A tryptophan set in a loop, next to an arginine, marks the site considered here on acylphosphatase from Thermoanaerobacterium sp. RBIITD. The binder is a nanobody, numbered sequentially along its chain and not by an antibody scheme. All structures and outcomes described are computed, and none has been measured.

Target: MMCVLAIININGIVKIEKKMCIRKGCIPTMKKMVHLKLTGYVQGVGLRYSVYRMACNLNITGYAKNLYDGSVEIVAEGDEENIKELIYYIKNGLRWAQVDNVEEKWEDYKGEYSNFDIR

Starting nanobody: QVQLQESGGGLVQAGDSLRLSCTTSGSTSNIDMLGWFRQAPGEEREFGASISSDGITYYADSVKGRFTISRDNAKNTVYLQMNSLKAEDTAVYYCAARQRLSPTSSKVTIYWGQGTQVTVSS

The predicted pose of the binder on its target:
Amino acid sequence: MMCVLAIININGIVKIEKKMCIRKGCIPTMKKMVHLKLTGYVQGVGLRYSVYRMACNLNITGYAKNLYDGSVEIVAEGDEENIKELIYYIKNGLRWAQVDNVEEKWEDYKGEYSNFDIR
Amino acid sequence: QVQLQESGGGLVQAGDSLRLSCTTSGSTSNIDMLGWFRQAPGEEREFGASISSDGITYYADSVKGRFTISRDNAKNTVYLQMNSLKAEDTAVYYCAARQRLSPTSSKVTIYWGQGTQVTVSS
Repeated sequence: MMCVLAIININGIVKIEKKMCIRKGCIPTMKKMVHLKLTGYVQGVGLRYSVYRMACNLNITGYAKNLYDGSVEIVAEGDEENIKELIYYIKNGLRWAQVDNVEEKWEDYKGEYSNFDIR
Repeated sequence: QVQLQESGGGLVQAGDSLRLSCTTSGSTSNIDMLGWFRQAPGEEREFGASISSDGITYYADSVKGRFTISRDNAKNTVYLQMNSLKAEDTAVYYCAARQRLSPTSSKVTIYWGQGTQVTVSS
């Protein structure tokens, strides 16, 4: 399956070791790239490190970089749904940052990054 | 308006311990997290440790196991106990407070102290 077959209904269907197709139907997840610009109280508060750790947990590659105008630039490549989870974390899960706005520019996946860097 | 005043910094030798204190005053309702950040010369200020109003603590990997954050609500004071200090711990240490606009609001303001210097020599 890839799609979970599979024929097993999940609401209970199998979870292949791979946790694979149980995910809703067999819609393939797409790899994407996003450019984010975060504004607010986003520098000097541990944001880039927090994003780095979450990105690693989500198998997202790219980087987080402080810009001279006080904003943070993030480039993220990976599974689109995992990138959406990262964005949700940035908006709602950071303890010391206050993110006032997140600009998102989604693009096709390019595969340019092998890890996630703090720049 | 929240005011934060750090104290306890100084010059110590590698391996020594030092305890920082930070008192909070002013309009302190709805402060839901207190913490310590540090900034070495030429570097961005980085997270060190924090403690929530519920007592949950968080630590950066670089200090976990060596630093302990605690608070005394009766004295409006948060402490950072720093053990096994290393030269890499040399920095200005800043106390920080996170205050919510109201008990249920997602909007916060971060207040910072003036900083206290910690210098660890070999």

The tryptophan is the target's Trp96, whose loop also carries Arg95 and Gln98. A second loop offers Gly44 and Val45, and Arg48, Tyr49 and Arg53 are helical. The starting nanobody surrounds Trp96 with side chains from its framework and its three variable loops, CDR1 to CDR3. Each trial alters the nanobody and is compared with the reference, the best design up to that point.

The first trial puts phenylalanine in place of Val108, in CDR3, and is predicted to stabilize the complex greatly. Valine lies against the target's Gln98 and hydrogen-bonds to it through the backbone. Phenylalanine does the same and also reaches Trp96, probably burying more of the indole ring. Although the binder's Trp112 loses touch with the target's Val45, this design becomes the reference.

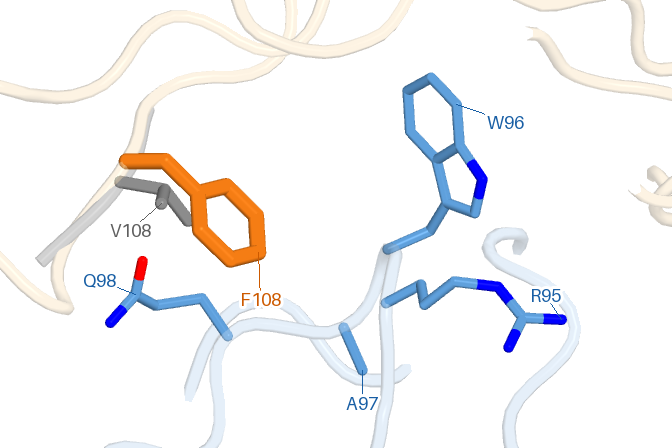
Phenylalanine (orange) in place of Val108 (gray), with the target's Arg95, Trp96, Ala97 and Gln98 in blue. Only one of the repeated predictions is pictured each time, with dashes for its possible hydrogen bonds; some don't hold up in repeat predictions, and the text doesn't count them.

The second trial combines isoleucine in place of Gly35 (CDR1), histidine in place of Tyr58 (CDR2) and Lys107 (CDR3), and phenylalanine in place of Ile110 (CDR3). It underperforms badly in silico. Ile35 meets the target's Trp96 and His107 hydrogen-bonds to its Gln98, but position 110 trades Trp96 for Val45 and the pose shifts. Added bulk around the indole may displace the binder.

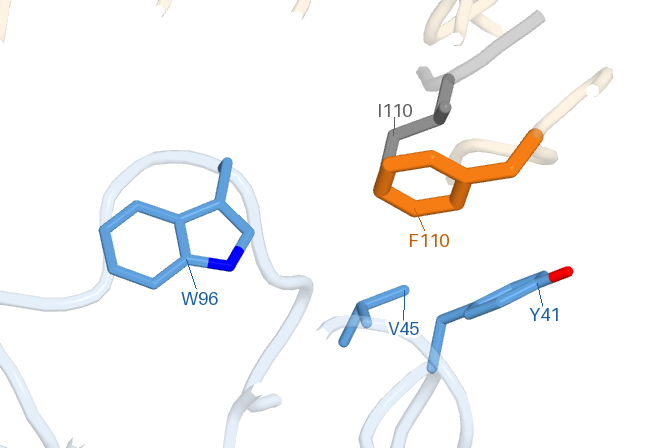
Phenylalanine in place of Ile110, with the target's Tyr41, Val45 and Trp96.

Tyrosine in place of Ser29, lysine in place of Met33, leucine in place of Ser52 and arginine in place of Leu101, spread over all three loops, bring a large predicted loss. No reliable pose emerges. Of the original residues only Met33 has a steady partner, the target's Trp96, and a lysine there might be repelled by the target's neighboring Arg95.

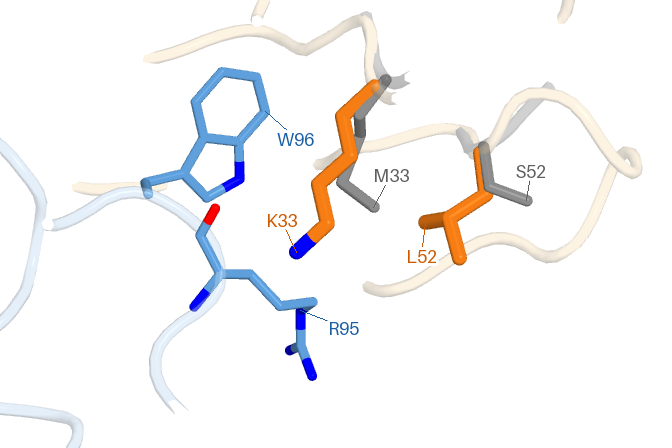
Lysine in place of Met33 and leucine in place of Ser52, laid onto the reference pose, with the target's Arg95 and Trp96.

The fourth trial has glutamine in place of Leu34, leucine in place of Gly35 and Arg98, and proline in place of Phe108. It is predicted to bind far worse, again without a dependable pose. In the reference, CDR3's Arg98 hydrogen-bonds to the backbone of the target's Arg95 and, like Phe108, rests on Trp96. Leucine's side chain cannot make that bond, and proline lacks both an aromatic ring and a backbone NH, so several anchors may fail together.

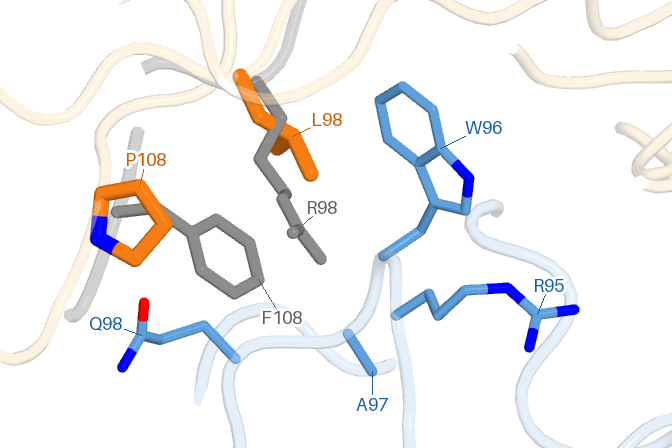
Proline in place of Phe108 and leucine in place of Arg98, laid onto the reference pose, with the target's Arg95 through Gln98.

With leucine in place of Met33, aspartate in place of Ser50 and Tyr58, and valine in place of Ile110, the modelled interface improves. In CDR2, Ser50 and Tyr58 merely rest against the target's Trp96 and Arg95, respectively. Asp50 adds a salt bridge to Arg95 and a hydrogen bond to Trp96, while Asp58 pairs with both Arg53 and Arg95. Leu33 touches Arg95 as well as Trp96, and Val110 stays on the indole. Charge complementarity is a plausible cause, though no substitution is tested alone. All four enter the reference.

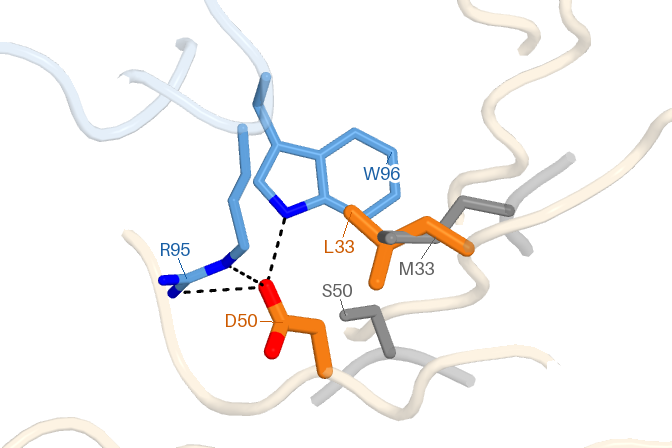
Leucine in place of Met33 and aspartate in place of Ser50, with the target's Arg95 and Trp96.

Glycine in place of Asp50 and Asp58, serine in place of Arg98 and alanine in place of Val110 are predicted to destabilize the complex severely. Ser98 and Ala110 still reach the target's Trp96, but the glycines hold nothing. The pose shifts, and the framework lets go of the target's Tyr49. A new salt bridge from the binder's Asp32 to Arg95 apparently cannot replace those lost.

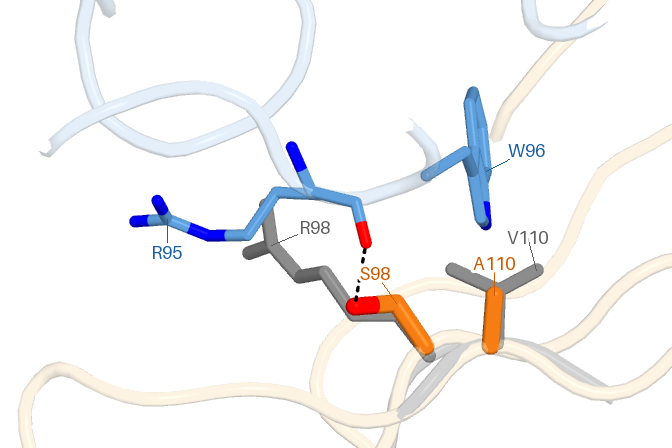
Serine in place of Arg98 and alanine in place of Val110, with the reference laid onto the new pose beside the target's Arg95 and Trp96.

The seventh trial puts glycine in place of Leu34, asparagine in place of Asp50, proline in place of Asp58 and isoleucine in place of Val110. A large predicted loss follows. Asn50 hydrogen-bonds to the target's Arg95 and Pro58 leans on it, but the salt bridges are gone. Neutral contact seems a poor replacement for charge, although Gly34 could also loosen the fold.

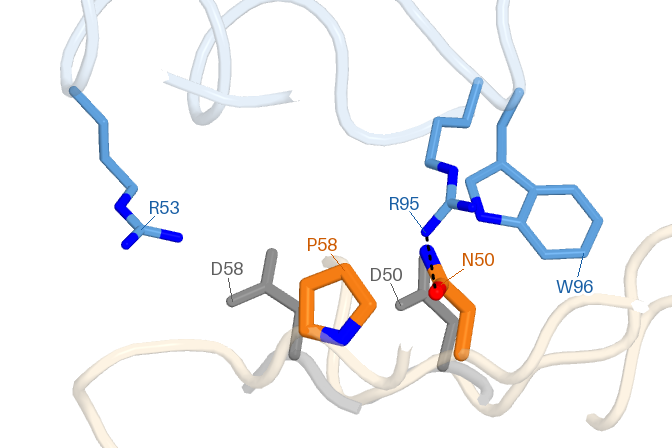
Asparagine in place of Asp50 and proline in place of Asp58, with the target's Arg53, Arg95 and Trp96.

Given isoleucine in place of Leu33, phenylalanine in place of Leu34, tryptophan in place of Ala97 and tyrosine in place of Arg98, the nanobody is predicted to bind much worse. Ile33 keeps leucine's partners, and positions 34 and 97 only graze the target's Trp96. Tyr98 lacks arginine's bond to the target backbone, while Phe108 loses Trp96 and its bond to Gln98. Bulky neighbors may be unseating CDR3.

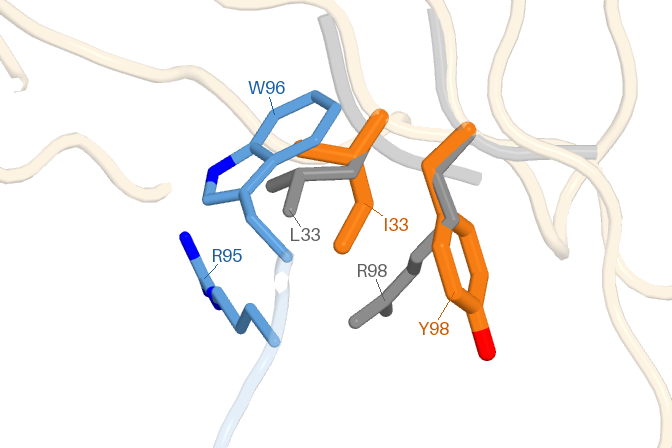
Isoleucine in place of Leu33 and tyrosine in place of Arg98, with the target's Arg95 and Trp96.

Tyrosine in place of Phe108 leaves predicted binding about level, and the reference stands. Tyrosine stays against the target's Gln98 and hydrogen-bonds to the backbone of its Arg95 and Ala97, but gives up phenylalanine's packing on Trp96 and backbone bond to Gln98. The polar gains seem to offset the losses.

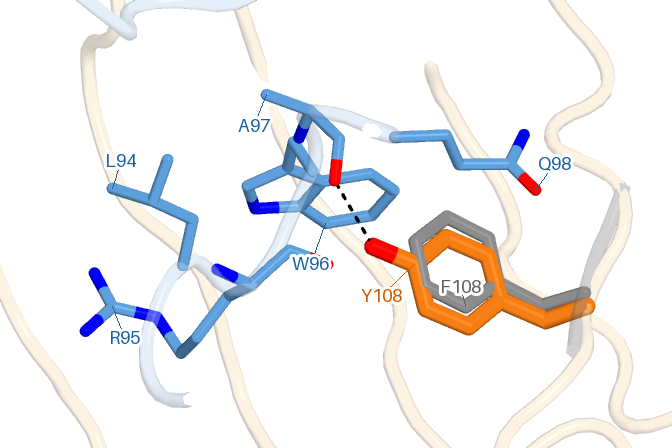
Tyrosine in place of Phe108, with the target's Leu94 through Gln98.

The tenth trial, with methionine in place of Leu33, histidine in place of Gly35, asparagine in place of Asp50 and isoleucine in place of Asp58, underperforms by a wide margin in silico. Its pose is too uncertain to read. The carboxylates that face the target's arginines are gone, and histidine may crowd Trp96.

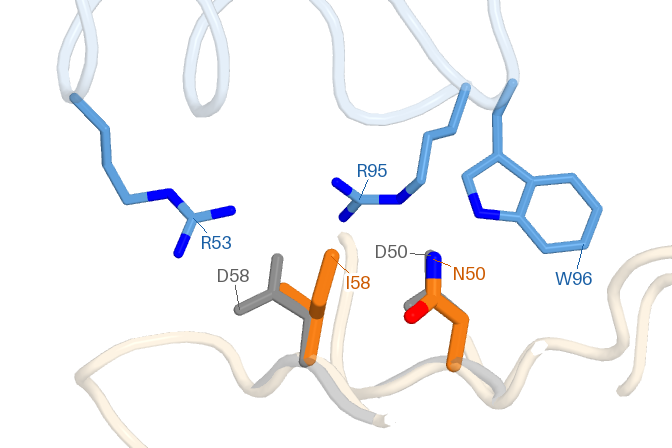
Isoleucine in place of Asp58 and asparagine in place of Asp50, laid onto the reference pose, with the target's Arg53, Arg95 and Trp96.

Methionine in place of Leu34, in CDR1, makes no appreciable predicted difference and is not retained. Both hydrophobic residues have only a glancing contact with the target's Trp96.

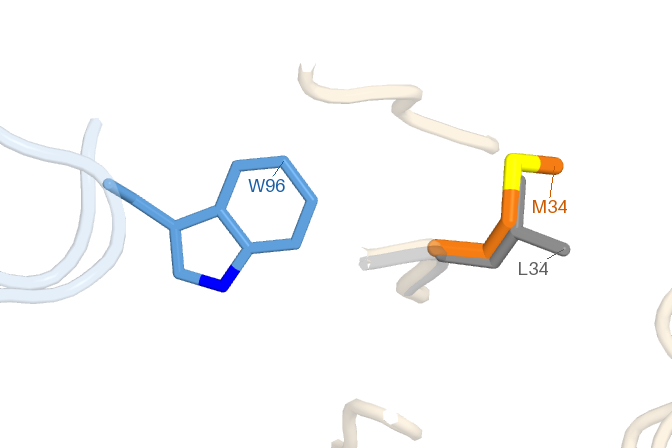
Methionine in place of Leu34, with the target's Trp96.

With isoleucine in place of Leu34, alanine in place of Gly35, glutamate in place of Asp50 and tyrosine in place of Asp58, the modelled interface deteriorates sharply. Glu50 preserves the salt bridge to the target's Arg95 and the hydrogen bond to Trp96, which Ala35 now touches. Tyr58, however, loses the salt bridges and hardly reaches Arg53, and framework contacts with the target's Tyr49 fall away. An acid at position 50 appears insufficient in this setting.

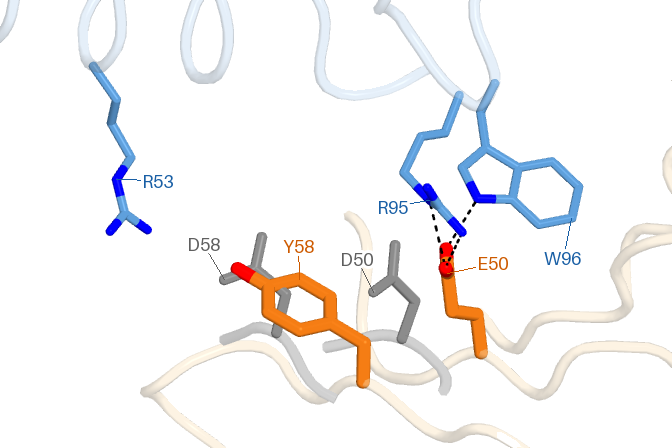
Glutamate in place of Asp50 and tyrosine in place of Asp58, with the target's Arg53, Arg95 and Trp96.

Serine in place of Leu33, phenylalanine in place of Leu34, asparagine in place of Asp58 and lysine in place of Ala97 are predicted to destabilize the complex strongly. Ser33 hydrogen-bonds to the target's Arg95, but Asn58 forms no salt bridge and Phe108 slips off Trp96. Since Asp50 is still present, the result suggests a separate role for the charge at 58, though the other substitutions may contribute.

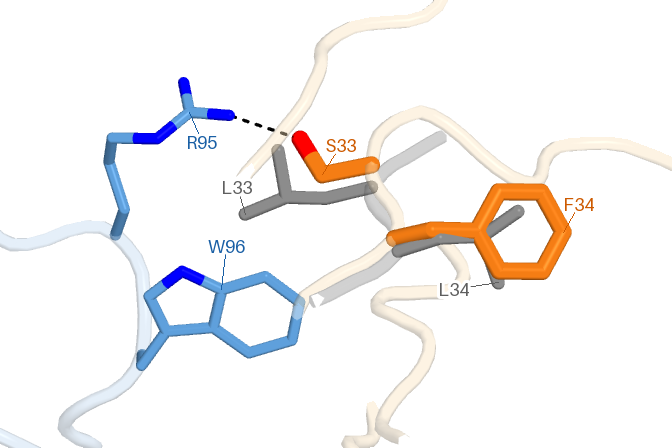
Serine in place of Leu33 and phenylalanine in place of Leu34, with the target's Arg95 and Trp96.

The fourteenth trial puts tyrosine in place of Ser29, phenylalanine in place of Leu34 and Ser52, and threonine in place of Pro103. It outperforms the reference in silico and replaces it. Ser52 has no steady partner, whereas Phe52 lies against the target's Arg95, where an aromatic face could offer a cation–π interaction. Tyr29 and CDR3's Thr103 make no lasting contact, and Phe34 only skims Trp96. Phe52 is thus the likeliest contributor, but its effect is not isolated.

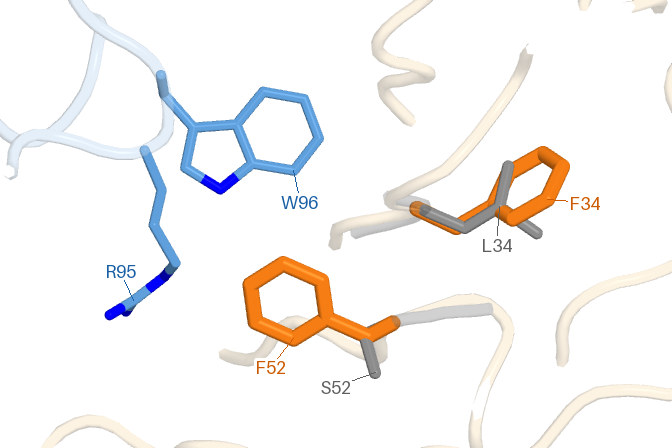
Phenylalanine in place of Leu34 and Ser52, with the target's Arg95 and Trp96.

Leucine in place of Phe34, serine in place of Asp50, asparagine in place of Asp54 and isoleucine in place of Val110 give a predicted loss. Ser50 still touches the target's Trp96 but loses the hydrogen bond to it and the salt bridge to Arg95. Leu33 and Asp58 also stop packing against Arg95. The other substituted positions show unchanged contacts, which points tentatively to Asp50.

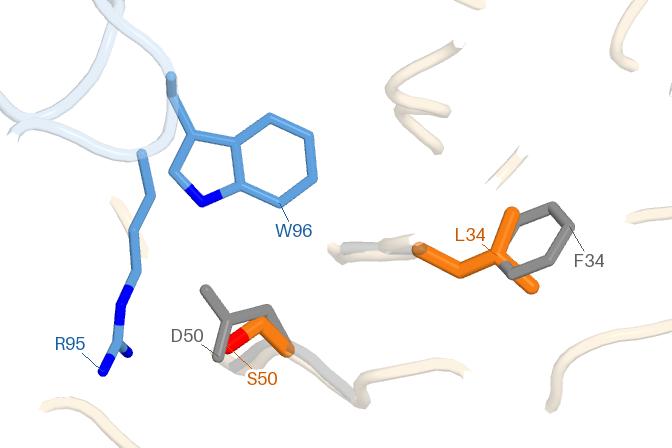
Serine in place of Asp50 and leucine in place of Phe34, with the reference laid onto the new pose beside the target's Arg95 and Trp96.

The best design is that of the fourteenth trial, which carries forward the substitutions of the first and fifth. Its modelled interface is confident, and it is predicted to bind far better than the starting nanobody.

Final nanobody: QVQLQESGGGLVQAGDSLRLSCTTSGSTYNIDLFGWFRQAPGEEREFGADIFSDGITDYADSVKGRFTISRDNAKNTVYLQMNSLKAEDTAVYYCAARQRLSTTSSKFTVYWGQGTQVTVSS

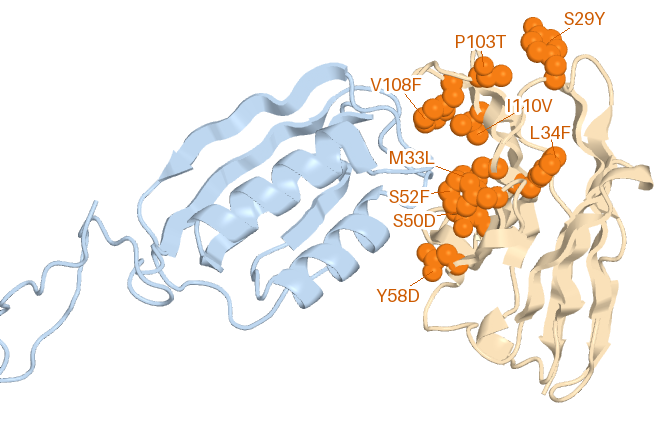
The final complex, with the target pale blue, the binder pale orange and side chains that differ from the start as orange spheres.

The predictions favor a binder that encloses the target's Trp96 and answers the positive charge of its Arg95 and Arg53. Around the indole, the binder is best served by modest aliphatic side chains at 33 and 110, its framework Phe37, and an aromatic ring at 108, the only gain traced to a single substitution. Facing the arginines, the favored residues are aspartates at 50 and 58, probably helped by phenylalanine at 52. The binder's Arg98 ties CDR3 to the target backbone, while its Phe47, Ala60 and Asp61 hold the target's Tyr49. The changes to avoid are removing either negative charge, replacing Arg98, and enlarging the binder's Gly35 or Ala97, although each is seen to fare poorly only in combination with other substitutions.